# An antibody Fv against an acidic helix of a Tfx family protein

A glutamate sits at the centre of this site on a Tfx family DNA-binding protein, with further glutamates a helical turn to either side and aliphatic side chains alongside. None of these binders has been made or assayed; all structures and binding effects are predictions.

Target: MNLFLTPKQLEILKLRHDGKTQREIAMLLGTTRENVSIVEKRARENVRKAKKTLDAYERIMAVEINLRGINDVVKIPKAVFKEADAISIKVAHSATDILELIESHIEEHGRAPEKAFVLKSGAIIFE

Starting Fv: VH: EVQLQQSGPELVKPGASVKVSCKASGYTFTTGRMYWVKQNHGESLEWIAYIKPRNGETFYNQKFQGKATVTLDKSSSTAFMHLNSLTSEDSAVYYCARLLLALAFWGQGTLVTVSA VL: QAVVTQESALTTSPGETVTLTCRSSTGSVRALPYANWVQEKPDHLFSGLIGVANSRVPGVPARFSGSLTGDKAVLTITGAQTEDEAIYFCALRYNTHLVFGGGTKLTVL

A model of the two together, with the target as the first chain:
Amino acid sequence: MNLFLTPKQLEILKLRHDGKTQREIAMLLGTTRENVSIVEKRARENVRKAKKTLDAYERIMAVEINLRGINDVVKIPKAVFKEADAISIKVAHSATDILELIESHIEEHGRAPEKAFVLKSGAIIFE
Amino acid sequence: EVQLQQSGPELVKPGASVKVSCKASGYTFTTGRMYWVKQNHGESLEWIAYIKPRNGETFYNQKFQGKATVTLDKSSSTAFMHLNSLTSEDSAVYYCARLLLALAFWGQGTLVTVSA
Amino acid sequence: QAVVTQESALTTSPGETVTLTCRSSTGSVRALPYANWVQEKPDHLFSGLIGVANSRVPGVPARFSGSLTGDKAVLTITGAQTEDEAIYFCALRYNTHLVFGGGTKLTVL
């Protein structure tokens, strides 16, 4: 099994998720708390890099929708559904869910999105 | 029909606390943001805080940090605002309002009166 | 802290077109497309009229429209009616922060 996480890294992340402290994990694995801390940090960095890689890959393969011609933000869900239907992708969001994603984009970036990406999964990412 | 039904008026003494409720109906509660707004004497409006019902995340106007705490209960579709250490300057009408691209729907307001 | 400026009062007559304006003291025009317009009728009856990108809230009469002109967000009431007598608030959004204007009292005589 070829992962960006080593078996040890994966095991430590599982134990942390289950609520174990680094000290408890060190006792369970016969190592120091300092070593568990170093391995956990490296594991989380690898997870972050892998997520960024997948995001970049998914956007290359996504269908891009230019939103700059849409003056009425409430019409964006209809445009997204139309473009997704044209490529036979079922959007994984209701119209209201898409408006929520737009709202979250404005909250984070201080502006309305200018592009949408329809992923093969039916997920919508705004940029 | 979207409705935001707030709890009734509160008459309290200085130093007390009050908890205002806002029960939502007619829409999917986990969408949008629930805002809390203070209407001061003389009709000016001031944003207090909002909560995202989807995940419980909260955002506060710095002027109200330490004064207000906003929470929610998804099972009852109800948002709450707790005001502590009340003074006469906290006497106002308080509103909940739902934002999803627009502040379209508002509660009827809750009058809070702080009197010795 | 941003200050949002509105006319304090305006008077119009039934059938007339009236414009209300909303401006940020910081001079940042970036917030204006995200302006919200809210109506307060007597007895603290609040409802939204206009939201992000000048979108009209469903059910709001077509005589209400939002626009941008220079450094201002504008609410236009085309063919004002007597029931439009109200206080109109503009609210500007700055990421997670919301700032209300002082409100414009519209009288329809």

Numbering is sequential along each chain. HC and LC mark the antibody's heavy and light chains; unmarked residues are the target's. Initially, the central Glu103 pairs with LC Arg93, while HC Arg33 bridges Glu100 and Glu107. Each variant is built on and compared with the current lead.

## HC Thr31Asn and LC Ala53Met

Predicted binding is improved, and both substitutions are kept. In CDR-H1, HC Thr31 only rests against Thr96, whereas the asparagine amide hydrogen-bonds to Thr96 and Asp97 and lies against Glu100. In CDR-L2, LC Met53 retains the alanine's contact with Val73. The new hydrogen bonds plausibly help, though neither substitution is tried alone.

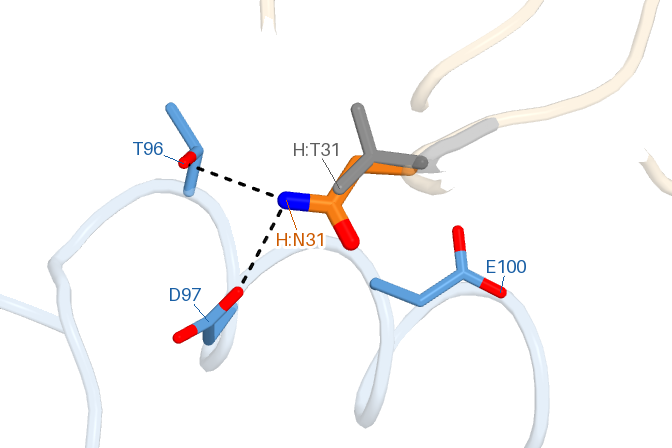
HC Thr31Asn near Thr96, Asp97 and Glu100, with the old side chain overlaid in gray, the new one orange and target residues blue. The close-ups each come from a single predicted structure, whose polar contacts are dashed; the text goes by what most predictions agree on, which may be fewer bonds.

## HC Arg33Lys and LC Tyr34Lys/Val52Ser

This variant comes out behind in the prediction. HC Lys33 keeps the salt bridge to Glu107 but loses arginine's links to Glu100 and Ser104. In CDR-L1, LC Tyr34 lies against Ile106 and Arg111 and hydrogen-bonds to the Ala112 backbone; lysine merely grazes Ile106. A new hydrogen bond from LC Ser52 to Glu103 apparently cannot compensate.

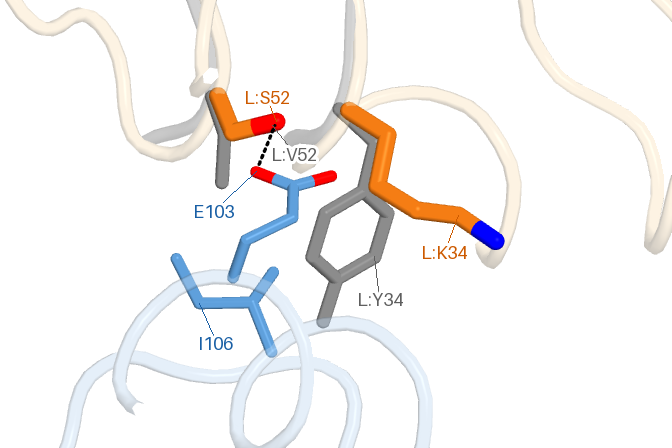
LC Tyr34Lys/Val52Ser near Glu103 and Ile106, with the old binder overlaid.

## HC Leu101Met and LC Pro33Thr/Tyr34Asn

Predicted binding is reduced. In CDR-H3, HC Met101 preserves leucine's contacts with Val73, Leu99 and Glu103 and adds Val74. LC Asn34 gives up the tyrosine's broad contact, only brushing Ile106, and LC Thr33 skims Gly110. HC Tyr50 and HC Lys52 also release Glu107.

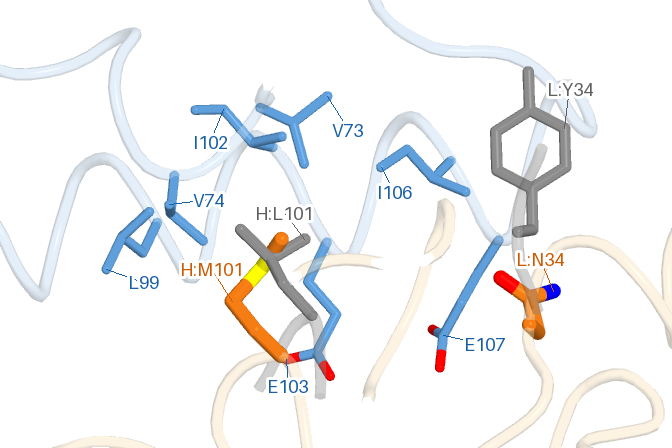
HC Leu101Met and LC Tyr34Asn beside Val73, Leu99, Glu103 and Ile106.

## LC Tyr34Leu/Ser55Thr/Arg93Leu

The prediction puts this variant behind. LC Leu34 meets Ile106 and Glu107 but cannot hydrogen-bond through its side chain, and LC Thr55 sits more loosely on Val74 than serine does. In CDR-L3, LC Leu93 trades the Glu103 salt bridge for contact with Glu107, probably a poor exchange on an acidic surface.

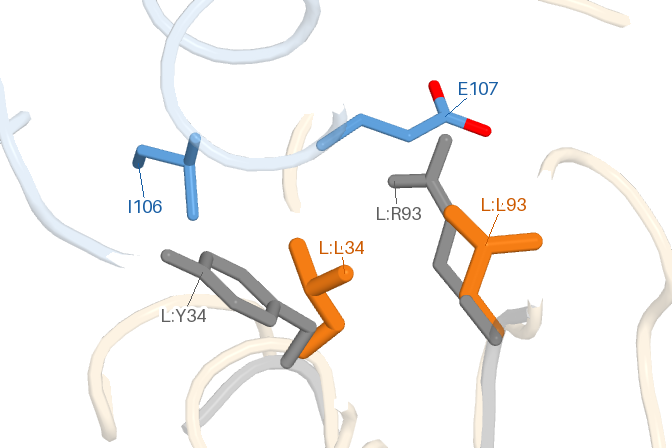
LC Tyr34Leu/Arg93Leu near Ile106 and Glu107, with the old binder overlaid.

## HC Leu101Met and LC Tyr34Asn

Predicted binding is again reduced, so the earlier loss with this pair does not require LC Pro33Thr. HC Met101 reproduces leucine's contacts, while LC Asn34 only grazes Ile106 and Glu107. The missing aromatic ring is the likelier cost in this setting.

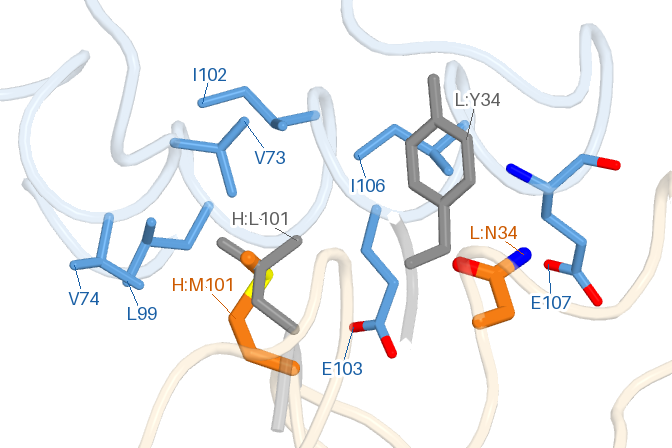
HC Leu101Met and LC Tyr34Asn beside Val73, Leu99, Ile106 and Glu107.

## HC Asn31His and LC Met53Ala/Ser55Thr

The variant falls behind in the prediction. HC His31 still hydrogen-bonds to Asp97 but loses the bond to Thr96 and the contact with Glu100, suggesting that the smaller amide fits better. LC Ala53 still touches Val73, and LC Thr55 gains a hydrogen bond to Asp72.

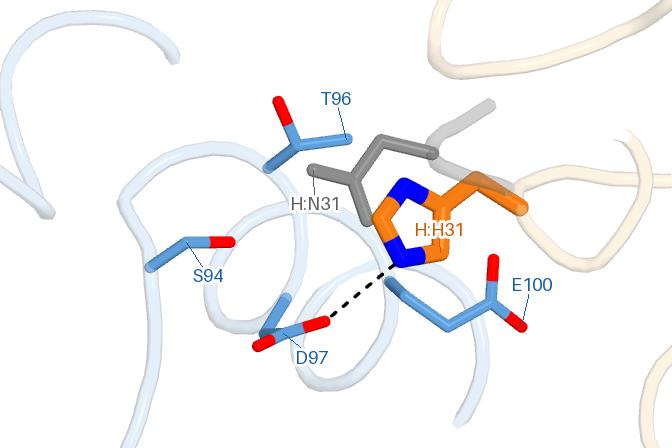
HC Asn31His near Ser94, Thr96, Asp97 and Glu100.

## HC Leu99Lys/Leu101Met

Predicted binding is essentially unchanged, and the current lead stands. In CDR-H3, HC Lys99 turns leucine's simple contact with Glu103 into a salt bridge, while HC Met101 keeps the existing contacts. The pose shifts, however, and HC Tyr50 and HC Lys52 lose Glu107, perhaps cancelling the gain.

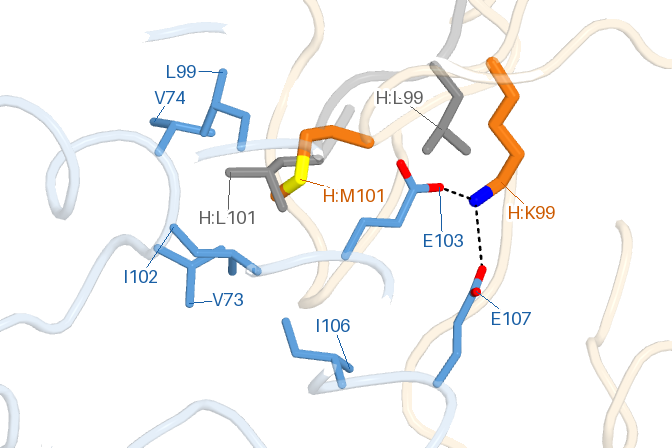
HC Leu99Lys/Leu101Met beside Val73, Leu99, Glu103 and Glu107.

## HC Thr30Leu/Arg54Lys

Here predicted binding is reduced. Both positions, in CDR-H1 and CDR-H2 respectively, only skim Glu100 before and after, so their own contacts do not explain the result. Elsewhere, salt bridges from HC Arg33 to Glu100 and HC Lys52 to Glu107 disappear.

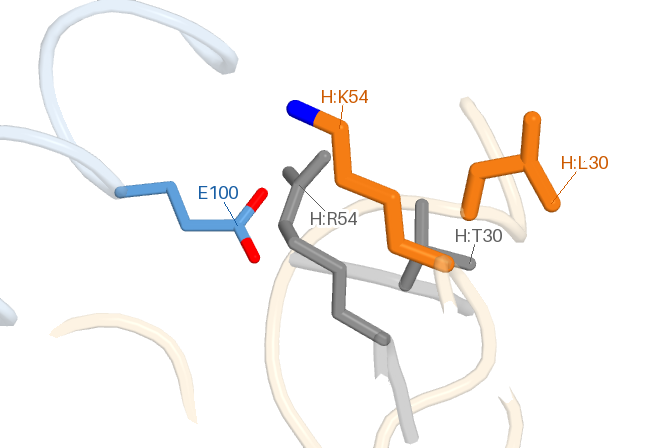
HC Thr30Leu/Arg54Lys near Glu100.

## HC Arg54Glu/Leu101Arg and LC Ser55His

This variant comes out far behind in the prediction. It yields no reliable pose, so explanations are tentative. HC Glu54 would bring negative charge toward Glu100, HC Arg101 would put a charge against nonpolar Val73 and Leu99, and LC His55 might crowd Val74.

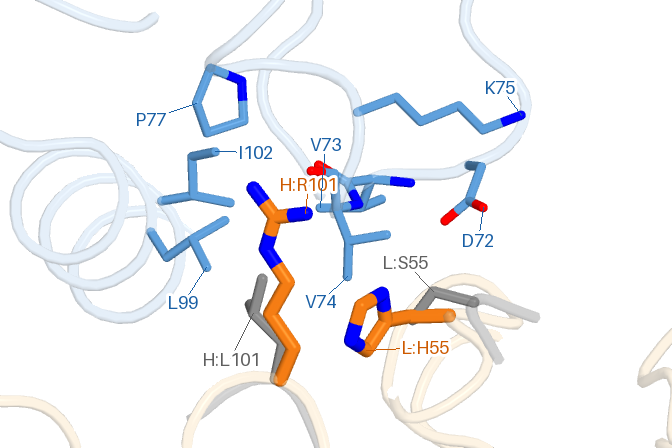
HC Leu101Arg and LC Ser55His laid onto the earlier pose, near Val73, Val74 and Leu99.

## HC Leu99Lys/Leu101Met and LC Tyr34Asn

Predicted binding is improved, and all three substitutions enter the current lead. HC Lys99 now bridges Glu103 and Glu107, and HC Met101 stays on Val73 and Leu99. LC Asn34 loses the tyrosine's reach to Arg111 and Ala112 but hydrogen-bonds to the Ile106 backbone and lies against Ile106 and Glu107.

Alongside HC Met101, the lysine alone is neutral and the asparagine alone unfavorable. They therefore appear to cooperate, perhaps because the smaller residue lets the antibody settle differently on the helix.

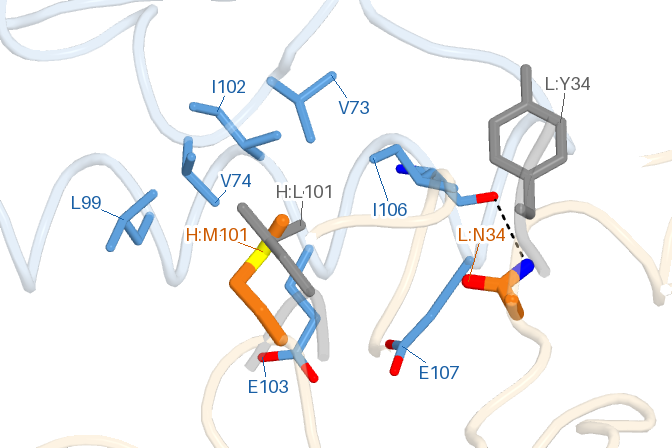
HC Leu101Met and LC Tyr34Asn beside Leu99, Glu103, Ile106 and Glu107.

## HC Asn31Gln/Gly32Leu

The prediction places this variant behind. HC Gln31 touches Thr96 without asparagine's hydrogen bond. HC Leu32 also meets Thr96, but glycine's backbone hydrogen bond to Glu100 is gone. The added bulk may hold CDR-H1 away from the helix.

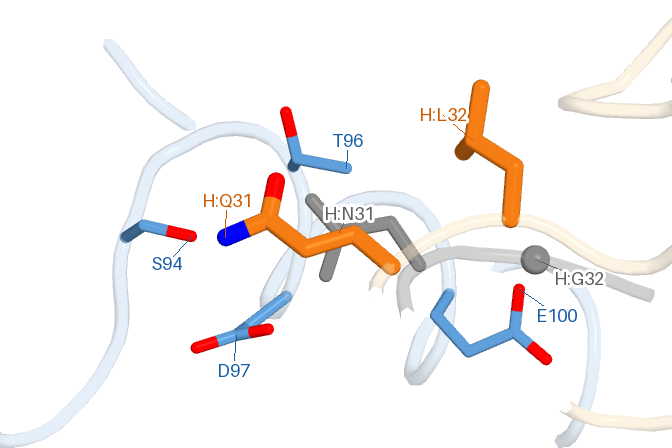
HC Asn31Gln/Gly32Leu near Thr96, Asp97 and Glu100.

## HC Phe29Leu and LC Pro33Thr

This variant comes out ahead in the prediction and becomes the current lead. Neither new CDR1 residue steadily touches the target, and the proline's contact with Gly110 is lost. HC Asn31 regains its hydrogen bond to Asp97 and LC Arg30 reaches Gly110, while LC Asn34 releases Ile106 and Glu107. The contacts give no clear explanation; loop shape may matter.

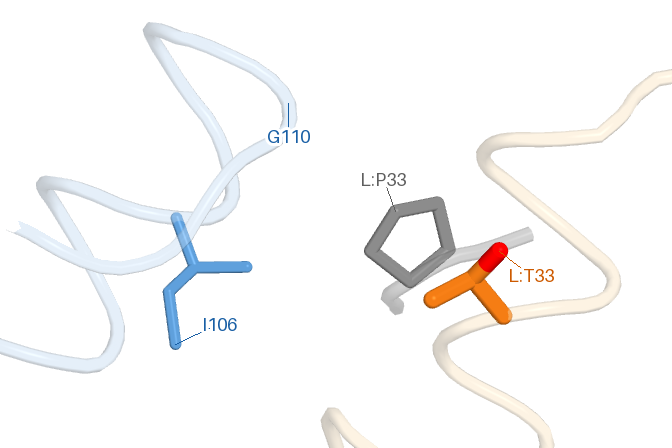
LC Pro33Thr near Ile106 and Gly110.

## HC Arg33Tyr and LC Val52Arg

Predicted binding is sharply reduced, and no dependable pose emerges. HC Tyr33 lacks the charge that pairs arginine with Glu107. LC Arg52 may be too large where valine lightly contacts Val73, Glu103 and Ile106. Either could be responsible.

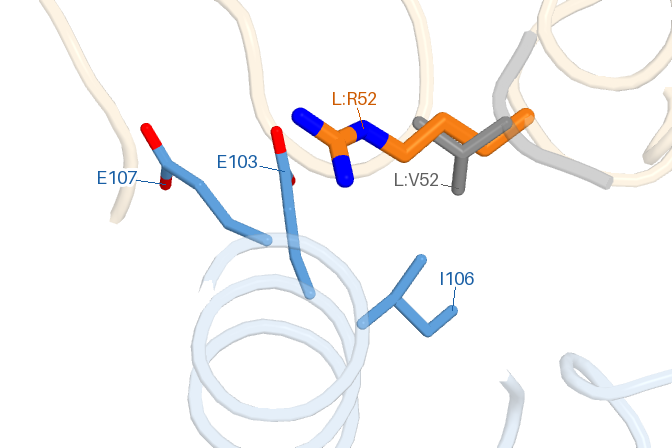
LC Val52Arg near Glu103, Ile106 and Glu107.

## HC Gly32Ala/Leu100Phe/Met101Phe

The variant lands far behind in the prediction. HC Ala32 loses the backbone hydrogen bond to Glu100. HC Phe100 keeps Leu99 but lacks leucine's contacts with Thr96 and Glu100. HC Phe101 retains methionine's contacts and adds Ile102, yet LC Met53 leaves Val73. The rigid rings, the lost glycine or both may disturb the fit.

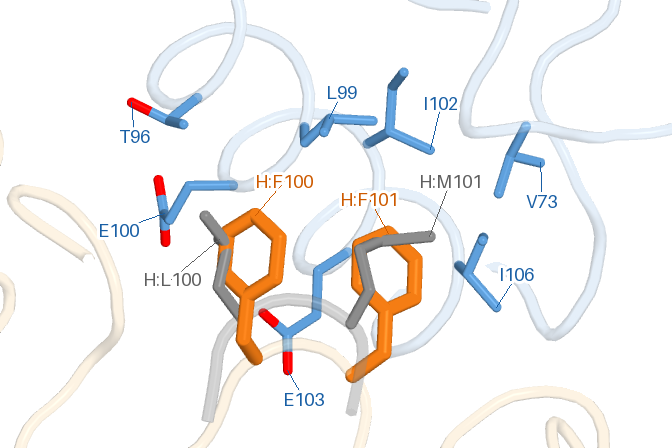
HC Leu100Phe/Met101Phe beside Val73, Thr96, Leu99 and Ile102.

## What the target asks of a binder

The best design carries HC Phe29Leu/Thr31Asn/Leu99Lys/Leu101Met and LC Pro33Thr/Tyr34Asn/Ala53Met. Its predicted binding is greatly improved over the start, with moderate confidence in the modelled interface.

Final Fv: VH: EVQLQQSGPELVKPGASVKVSCKASGYTLTNGRMYWVKQNHGESLEWIAYIKPRNGETFYNQKFQGKATVTLDKSSSTAFMHLNSLTSEDSAVYYCARKLMALAFWGQGTLVTVSA VL: QAVVTQESALTTSPGETVTLTCRSSTGSVRALTNANWVQEKPDHLFSGLIGVMNSRVPGVPARFSGSLTGDKAVLTITGAQTEDEAIYFCALRYNTHLVFGGGTKLTVL

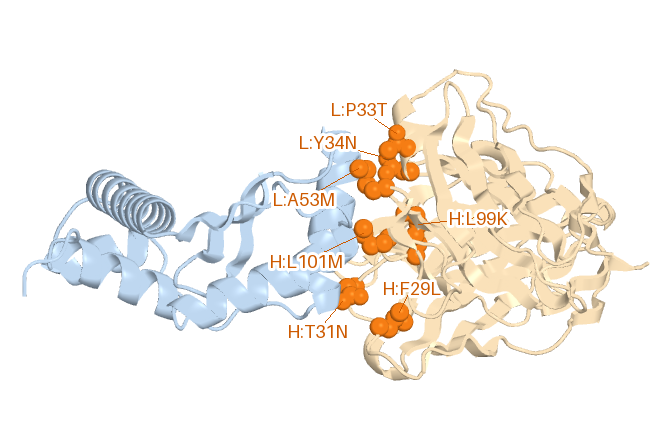
The whole final complex, with the target pale blue, the binder pale orange and side chains that differ from the start as orange spheres.

The predictions favor positive charges along the acidic helix: HC Arg54 at Asp97 and Glu100, HC Lys99 at Glu103, and HC Arg33 and LC Arg93 at Glu107. They favor a compact CDR-H1, with HC Asn31 hydrogen-bonding to Thr96 and Asp97 and the HC Gly32 backbone meeting Glu100. The nonpolar patch of Val73, Leu99 and Ile106 suits the flexible, aliphatic HC Leu100, HC Met101 and LC Met53. LC Asn34 is favored over tyrosine only in company with HC Lys99.

The predictions disfavor variants that remove those positive charges, enlarge HC Gly32, or bring charge or aromatic bulk to the nonpolar patch. Because substitutions always come in groups, these preferences are inferences from combinations.